How can an antibody grip a helical surface where positively charged arginines and lysines lie beside aromatic and aliphatic side chains? Covering such a site strips water from charged and nonpolar groups alike, and each needs a suitable neighbour. The target is bacterial small ribosomal subunit protein bS20, and the binder is an antibody Fv. All structures and outcomes here are computed by a model, and none has been tested experimentally.

Target: MAIHKSAGKRMRQNETRRLRNRHVKTSIKTMVKKVREAAQEKNEAKAKEVLARVIPLVDKAASQGVIHWRNRSRKISRLTKLVNAMGAKN

Starting design: VH: QVQLVQSGAEVKKPGASVKVSCKGSGYTFTDAIIHWVRQAPGQRLEWIGEIIPIVRSAKYNQKFKGRVTLTVDISASTAYMELSSLRSEDTAVYYCAREDLDSDDILALDIWGQGTLVTVSS VL: DVVMTQSPLSLPVTPGEPASISCRSSQSLLFSDGNTYLNWYLQKPGQSPQLLIYGASNRFSGVPDRFSGSGSGTDFTLKISRVEAEDVGVYYCMQFYQPPLTFGQGTKVEIK

In silico complex, binder last:
Amino acid sequence: MAIHKSAGKRMRQNETRRLRNRHVKTSIKTMVKKVREAAQEKNEAKAKEVLARVIPLVDKAASQGVIHWRNRSRKISRLTKLVNAMGAKN
Amino acid sequence: QVQLVQSGAEVKKPGASVKVSCKGSGYTFTDAIIHWVRQAPGQRLEWIGEIIPIVRSAKYNQKFKGRVTLTVDISASTAYMELSSLRSEDTAVYYCAREDLDSDDILALDIWGQGTLVTVSS
Amino acid sequence: DVVMTQSPLSLPVTPGEPASISCRSSQSLLFSDGNTYLNWYLQKPGQSPQLLIYGASNRFSGVPDRFSGSGSGTDFTLKISRVEAEDVGVYYCMQFYQPPLTFGQGTKVEIK
Repeated sequence: MAIHKSAGKRMRQNETRRLRNRHVKTSIKTMVKKVREAAQEKNEAKAKEVLARVIPLVDKAASQGVIHWRNRSRKISRLTKLVNAMGAKN
Repeated sequence: QVQLVQSGAEVKKPGASVKVSCKGSGYTFTDAIIHWVRQAPGQRLEWIGEIIPIVRSAKYNQKFKGRVTLTVDISASTAYMELSSLRSEDTAVYYCAREDLDSDDILALDIWGQGTLVTVSS
Repeated sequence: DVVMTQSPLSLPVTPGEPASISCRSSQSLLFSDGNTYLNWYLQKPGQSPQLLIYGASNRFSGVPDRFSGSGSGTDFTLKISRVEAEDVGVYYCMQFYQPPLTFGQGTKVEIK
């Protein structure tokens, strides 16, 4: 129940934060999908390009508390391993 | 067996730099993050920073900003911490510690190096 | 920074008796993923820290079941059901919730 100005302000700030967080999560999912798609197409140059854009996006999401700091590290590590494997030869 | 082995003790004068090494074995080096933590005599453990080896991306405790550099040599499975402009209050045991990224369950520093004593004295 | 506060700072114990250590964080360590980012470490005399408990209540591999962790939000407890001589050392809580990672002051457990 909002009975003071500070409670009303907090409610509006929470709504704005919630919408921003959802947008950030959706952007990350979209970019991760693009990295995986480029890898499936065996397009190493595109995969590296998209990965370079994903990393700062994930870093920002973690600093904003949208994703946990460990989830950031795991996402970066897994996507980088995927892209690096495209360049490996036996 | 998973282990982290650090370089030996160092004695330095104020204003010098020190570089401590941390070699990982028994696991794939790029499947984990290396953290650095120090413990001054009689003080609590203090986090210095972390490095993600596969991308060579480091993050630092703001307290050490400008004085610490974290690097890795992936081919040698070794992480390095360099601390510059040493002061007497930097006298501490310096630890490296592993955060395993392949484990979805363990959210911790699961393996620690043996520690490296760095003594800064006039 | 998240401040971690332990009590007591010194805990003399008799072997075979229980021990309890409290840790309080300056903010909740429960994240929206359902995980609680609180760890316990033991630093035995002359050794590096070793992981005991992660996620507030999960024993790390090889840790005896006499060690248990509990708590949520901001208040956490480490219990040793029957202290053994090998359990002496300094116990630290640590938050793994956000950088900078921070530790409690430590609780020195020793045989009286």

Numbering runs sequentially along each chain. Each design is compared with its parent, the best design so far.

## Design 1: light-chain position 31

Problem: Light-chain Phe31, in CDR-L1, rests against target Ile67 and His68. What does F31L do?

Solution: The change is expected to hurt and is dropped. No reliable pose emerges, so the new contacts are unknown. Leucine may cover this loop less well than a broad aromatic ring.

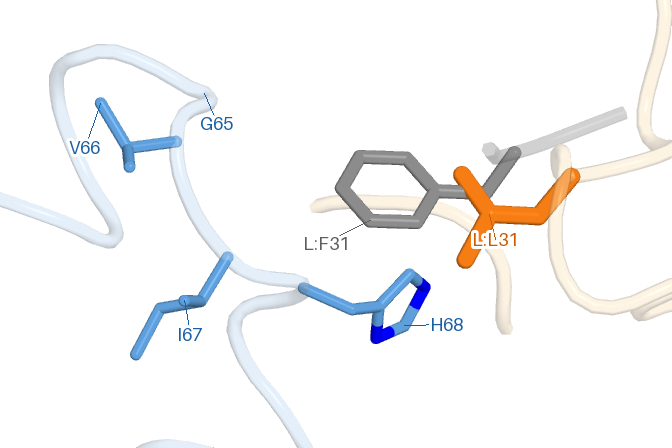
Light-chain F31L, with the old side chain gray, the new one orange, and target Gly65, Val66, Ile67 and His68 blue. Each close-up shows one of several predicted models, with close polar atoms joined by dashes; the text counts only contacts that most of the models share.

## Design 2: both CDR3 loops

Problem: Heavy-chain Asp104 forms a salt bridge with target Arg74, while light-chain Pro99 touches target Trp69. How does D104E/P99L fare?

Solution: It ranks lower, so the parent stays. The complex cannot be modelled confidently. A longer acid or the loss of proline's rigid ring could disturb the fit, but the two effects cannot be separated.

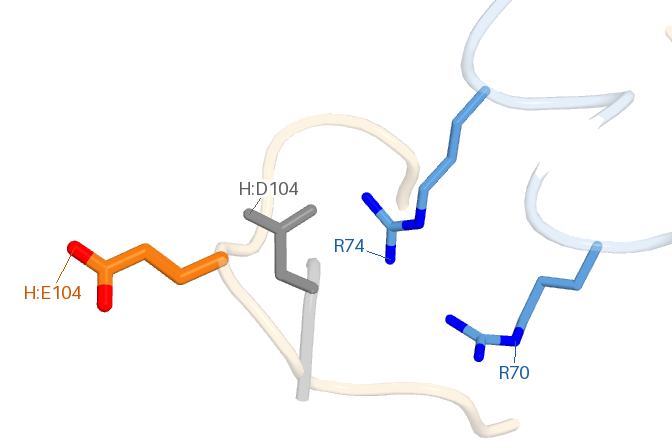
Heavy-chain D104E with target Arg70 and Arg74.

## Design 3: heavy-chain positions 102 and 107

Problem: In CDR-H3, heavy-chain Asp102 grazes target Lys81, and heavy-chain Leu107 lies against target Arg70. What follows from D102E/L107Y?

Solution: The pair is expected to help and is carried forward. Glu102 forms a salt bridge with Lys81, and Tyr107 covers target Arg70 and Arg74. Heavy-chain Glu99 gains a salt bridge to Arg74, and heavy-chain Ser103 a backbone hydrogen bond to target Arg78. Longer reach and a ring suited to flat arginine groups are both plausible reasons, though neither is isolated.

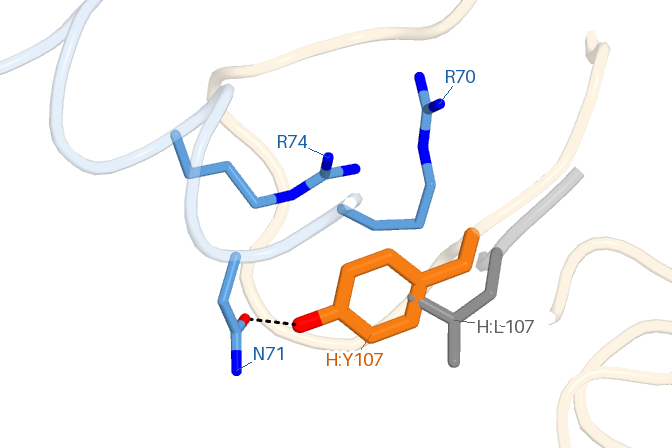
Heavy-chain L107Y with target Arg70, Asn71 and Arg74.

## Design 4: heavy-chain position 50

Problem: Heavy-chain Glu50, in CDR-H2, touches target Trp69 and now pairs with target Arg70. What happens with E50Q?

Solution: The design ranks far lower and is set aside, with no dependable pose. Glutamine keeps the size but removes the charge, suggesting that the salt bridge matters greatly.

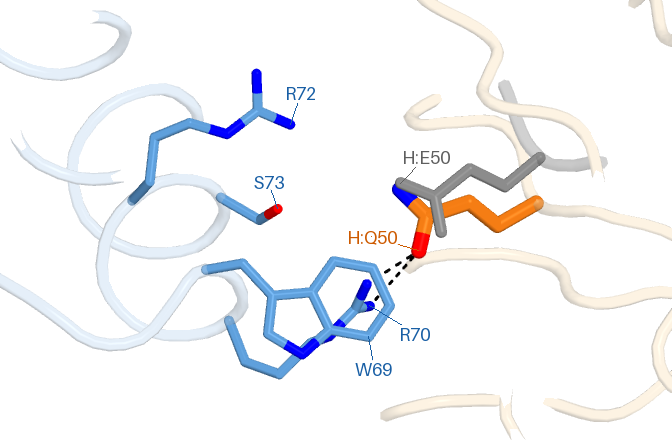
Heavy-chain E50Q with target Trp69, Arg70, Arg72 and Ser73.

## Design 5: arginine at heavy-chain 52

Problem: Heavy-chain Ile52, in CDR-H2, sits against target Ser73. How does I52R compare?

Solution: This change is expected to hurt badly, and Ile52 stays. The binder's placement is uncertain, but a long, positive side chain probably fits poorly among the target's arginines.

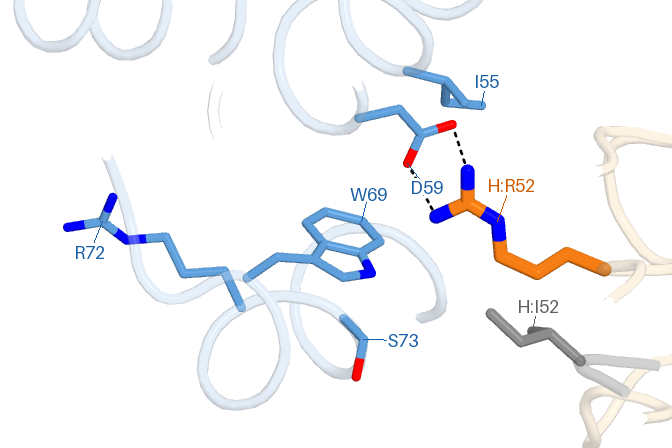
Heavy-chain I52R with target Asp59, Trp69, Arg72 and Ser73.

## Design 6: heavy-chain positions 55 and 59

Problem: In CDR-H2, heavy-chain Val55 contacts target Ile76 and Thr80, and heavy-chain Lys59 contacts target Trp69. Where does V55S/K59Y rank?

Solution: It ranks lower and is dropped. Ser55 keeps only Thr80, Tyr59 meets target Arg72 instead of Trp69, and heavy-chain Ser103 loses its bond to target Arg78. Reduced nonpolar packing may be the cause, through either change or both.

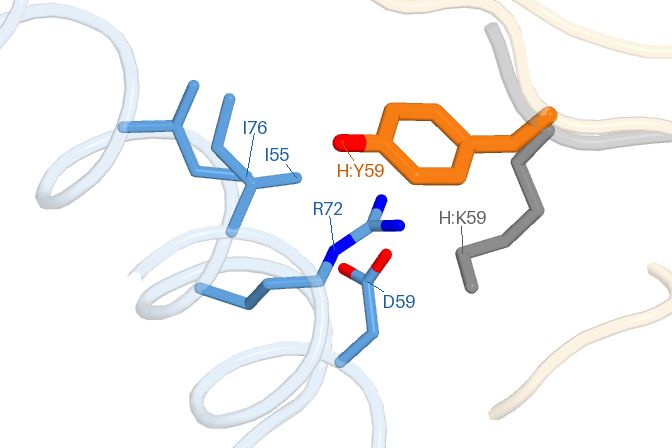
Heavy-chain K59Y with target Ile55, Asp59, Arg72 and Ile76, the old binder overlaid on the new pose.

## Design 7: heavy-chain position 57

Problem: Heavy-chain Ser57, in CDR-H2, scarcely reaches target Arg72. What does S57E do?

Solution: The design ranks higher and becomes the parent. Glu57 forms a salt bridge with Arg72, and heavy-chain Glu102 gains a backbone hydrogen bond to target Arg78. These gains apparently outweigh repulsion between Glu57 and nearby target Asp59.

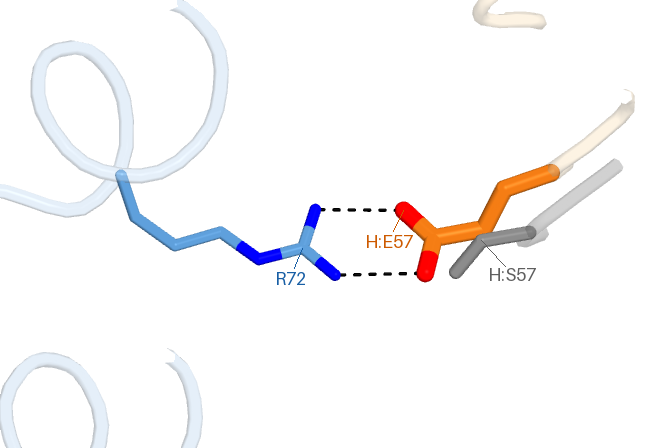
Heavy-chain S57E with target Arg72.

## Design 8: light-chain position 101

Problem: Light-chain Leu101, in CDR-L3, leans on target Trp69. What is the effect of L101V?

Solution: It is expected to help and is kept. Valine still touches Trp69, and light-chain Phe96 gains packing and a backbone hydrogen bond there. Other contacts shift, with heavy-chain Glu50 losing its contact to Trp69. The shorter side chain may let the tryptophan settle against the light chain.

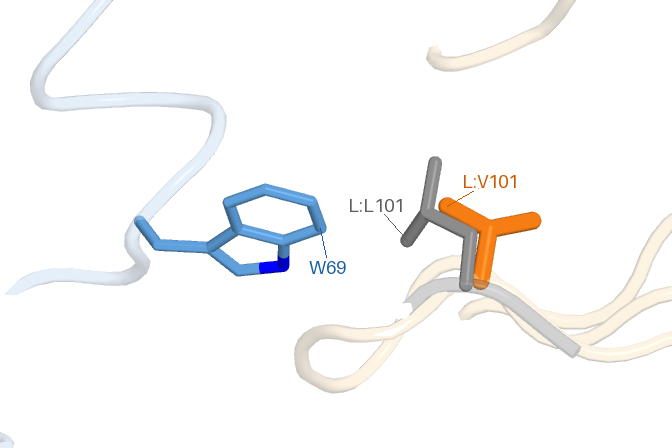
Light-chain L101V with target Trp69.

## Design 9: tyrosine at heavy-chain 52

Problem: Heavy-chain Ile52 contacts target Ser73 in this parent too. How does I52Y fare?

Solution: The design ranks lower, so isoleucine remains. Tyrosine touches target Ser73, Ile76 and Ser77 and hydrogen-bonds to both serines' backbones. However, heavy-chain Ile54 loses target Ser77 and Lys81, and heavy-chain Val55 loses target Thr80. The bulky ring seems to gain contacts at its neighbours' expense.

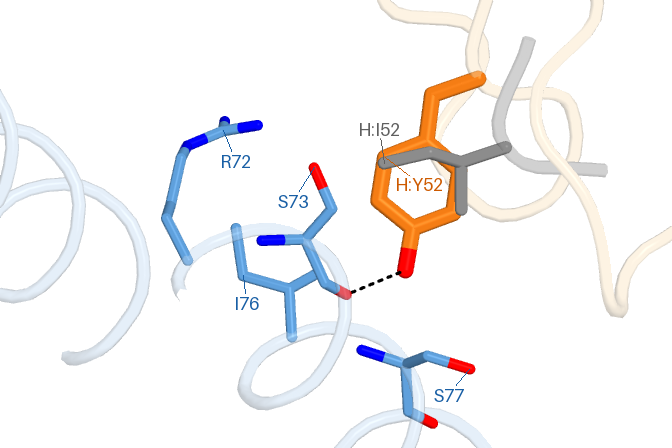
Heavy-chain I52Y with target Arg72, Ser73, Ile76 and Ser77.

## Design 10: heavy-chain positions 99 and 101

Problem: In CDR-H3, heavy-chain Glu99 pairs with target Arg70 and Arg74. Heavy-chain Leu101 touches Arg74 and makes a backbone hydrogen bond to target Arg78. What comes of E99W/L101D?

Solution: Together the changes are expected to hurt, and neither is kept. Trp99 lies against both arginines without balancing their charge. Asp101 adds a salt bridge to target Lys81 and a hydrogen bond to target Ser77, but light-chain Phe96 and Val101 lose target Trp69. The losses probably outweigh the gains, though neither change can be blamed alone.

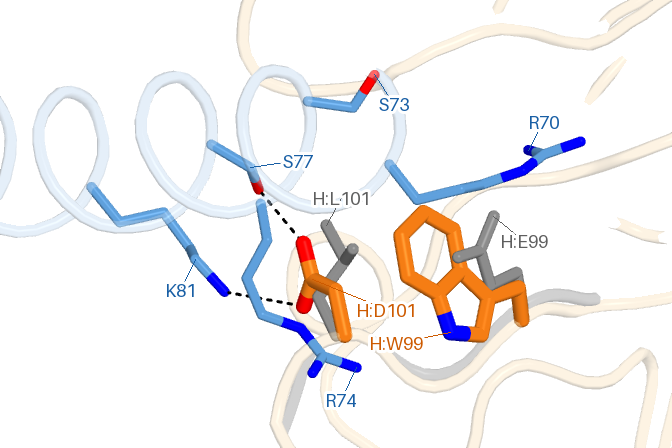
Heavy-chain E99W/L101D with target Arg70, Arg74, Ser77 and Lys81.

## Design 11: light-chain position 97

Problem: Light-chain Tyr97, in CDR-L3, makes backbone hydrogen bonds to target His68 and Trp69. What does Y97N do?

Solution: It ranks about level with the parent, which stays. Asparagine keeps those bonds and adds another to His68. The backbone seems to matter more here than the side chain.

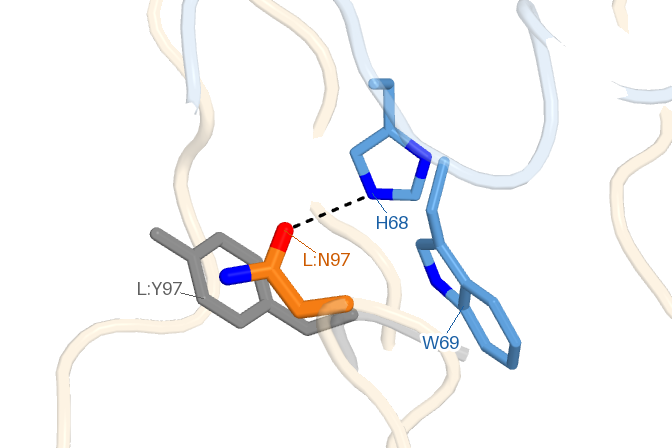
Light-chain Y97N with target His68 and Trp69.

## Design 12: heavy-chain position 105

Problem: Heavy-chain Asp105, in CDR-H3, only brushes target Arg74. How does D105T compare?

Solution: Little difference is expected, and Asp105 remains. Threonine makes no lasting target contact. Heavy-chain Glu102 gains a salt bridge to target Arg78 while heavy-chain Glu99 loses one to Arg74, shifts that may cancel.

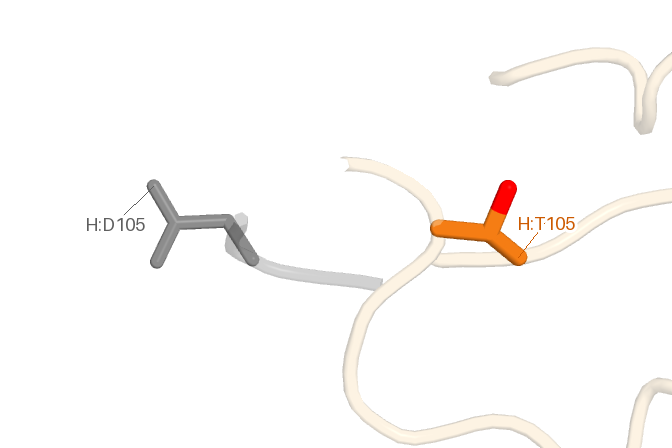
Heavy-chain D105T, the old binder overlaid on the new pose, with no target residue near enough to draw.

## Design 13: light-chain position 98

Problem: Light-chain Gln98, in CDR-L3, has marginal contact with target Trp69. What happens with Q98L?

Solution: The ranking is essentially unchanged, and the parent stands. Leucine also just grazes Trp69, so its nonpolar surface probably goes unused.

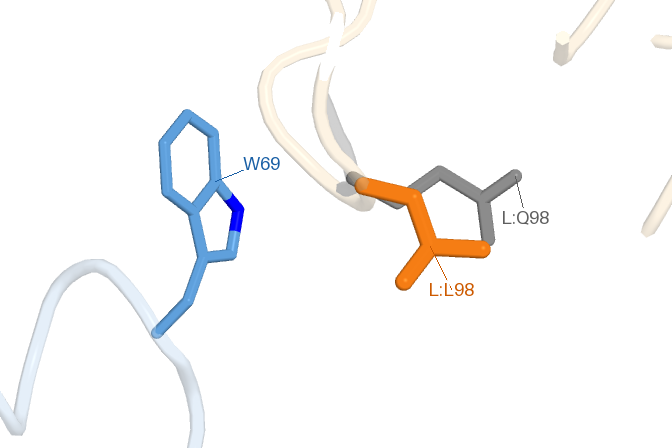
Light-chain Q98L with target Trp69.

## Design 14: heavy-chain position 33

Problem: Heavy-chain Ile33, in CDR-H1, lightly touches target Arg70 and Ser73. Where does I33A rank?

Solution: It ranks higher and is carried forward. Alanine only brushes Arg70, but heavy-chain Lys59 trades its closeness to the like-charged target Arg72 for contact with target Trp69. Heavy-chain Leu101 and Glu102 gain contacts with target Ser77 and Arg78, respectively. Removing bulk may let the neighbouring loops seat better.

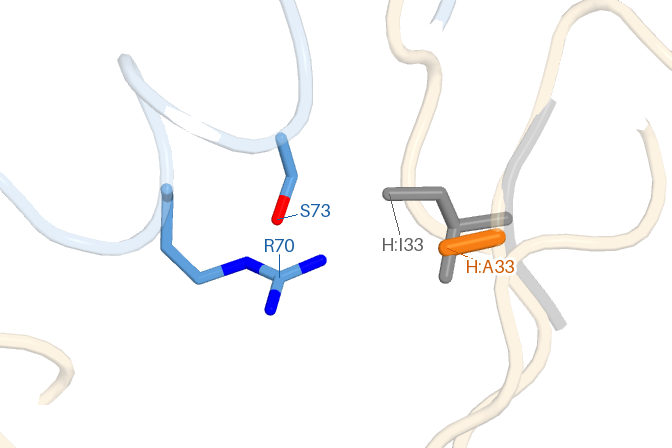
Heavy-chain I33A with target Arg70 and Ser73.

## Design 15: leucine at heavy-chain 52

Problem: Heavy-chain Ile52 still rests on target Ser73. What is the effect of I52L?

Solution: The change is expected to be roughly neutral and is not kept. Leucine preserves the contact, although heavy-chain Lys59 leaves target Trp69 and nears target Arg72 again. Taken with arginine and tyrosine, this suggests a preference for a medium aliphatic side chain.

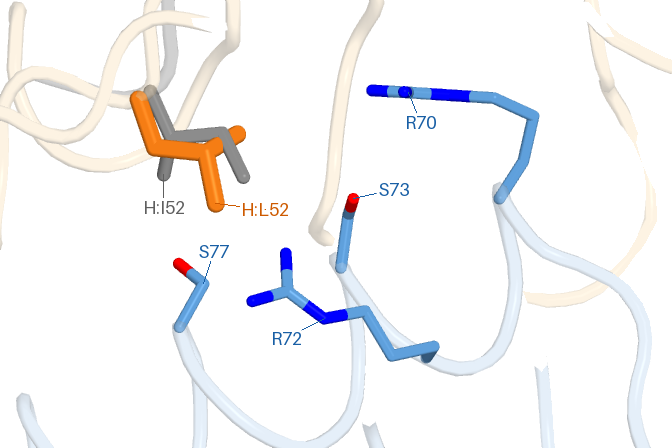
Heavy-chain I52L with target Arg70, Arg72, Ser73 and Ser77.

## What the target wants

Design 14 is the best overall and ranks far higher than the start. It carries heavy-chain I33A/S57E/D102E/L107Y and light-chain L101V, and its interface is predicted with confidence.

Final design: VH: QVQLVQSGAEVKKPGASVKVSCKGSGYTFTDAAIHWVRQAPGQRLEWIGEIIPIVREAKYNQKFKGRVTLTVDISASTAYMELSSLRSEDTAVYYCAREDLESDDIYALDIWGQGTLVTVSS VL: DVVMTQSPLSLPVTPGEPASISCRSSQSLLFSDGNTYLNWYLQKPGQSPQLLIYGASNRFSGVPDRFSGSGSGTDFTLKISRVEAEDVGVYYCMQFYQPPVTFGQGTKVEIK

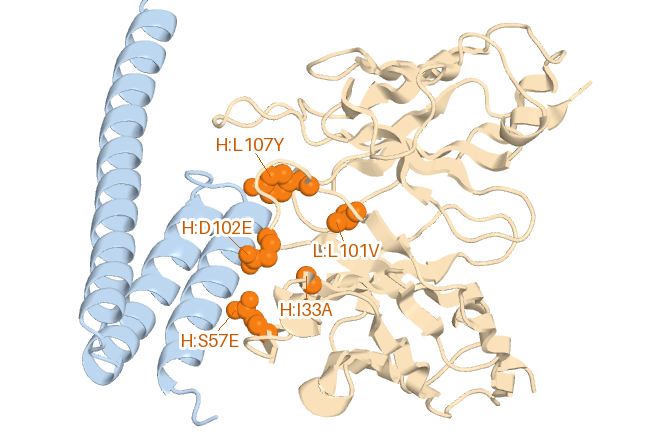
The final complex, with the target pale blue, the binder pale orange, and side chains that differ from the start as orange spheres.

The predictions favor acids that reach the target's positive charges. Heavy-chain Glu50 pairs with target Arg70, and neutralizing it is very costly. Heavy-chain Glu57 meets target Arg72, heavy-chain Glu99 meets target Arg70 and Arg74, and heavy-chain Asp104 and Asp31 meet target Arg78 and Lys81, respectively. Heavy-chain Tyr107 adds an aromatic face against Arg70 and Arg74 and a hydrogen bond to target Asn71.

They also favor closely fitted nonpolar contacts: aromatic light-chain Phe31 over target Gly65 to His68, and light-chain Phe96, Pro99 and compact Val101 with heavy-chain Trp47 around target Trp69. Aliphatic heavy-chain Ile52, Ile54 and Val55 line the target helix from Ser73 to Lys81, while a small residue suits heavy-chain position 33.

The predictions argue against bulk or positive charge at heavy-chain 52, losing the ring at light-chain 31, and giving up the central salt bridges. The changes tried at light-chain 97 and 98 and heavy-chain 105 offer little, and a new contact is best judged together with whatever it displaces.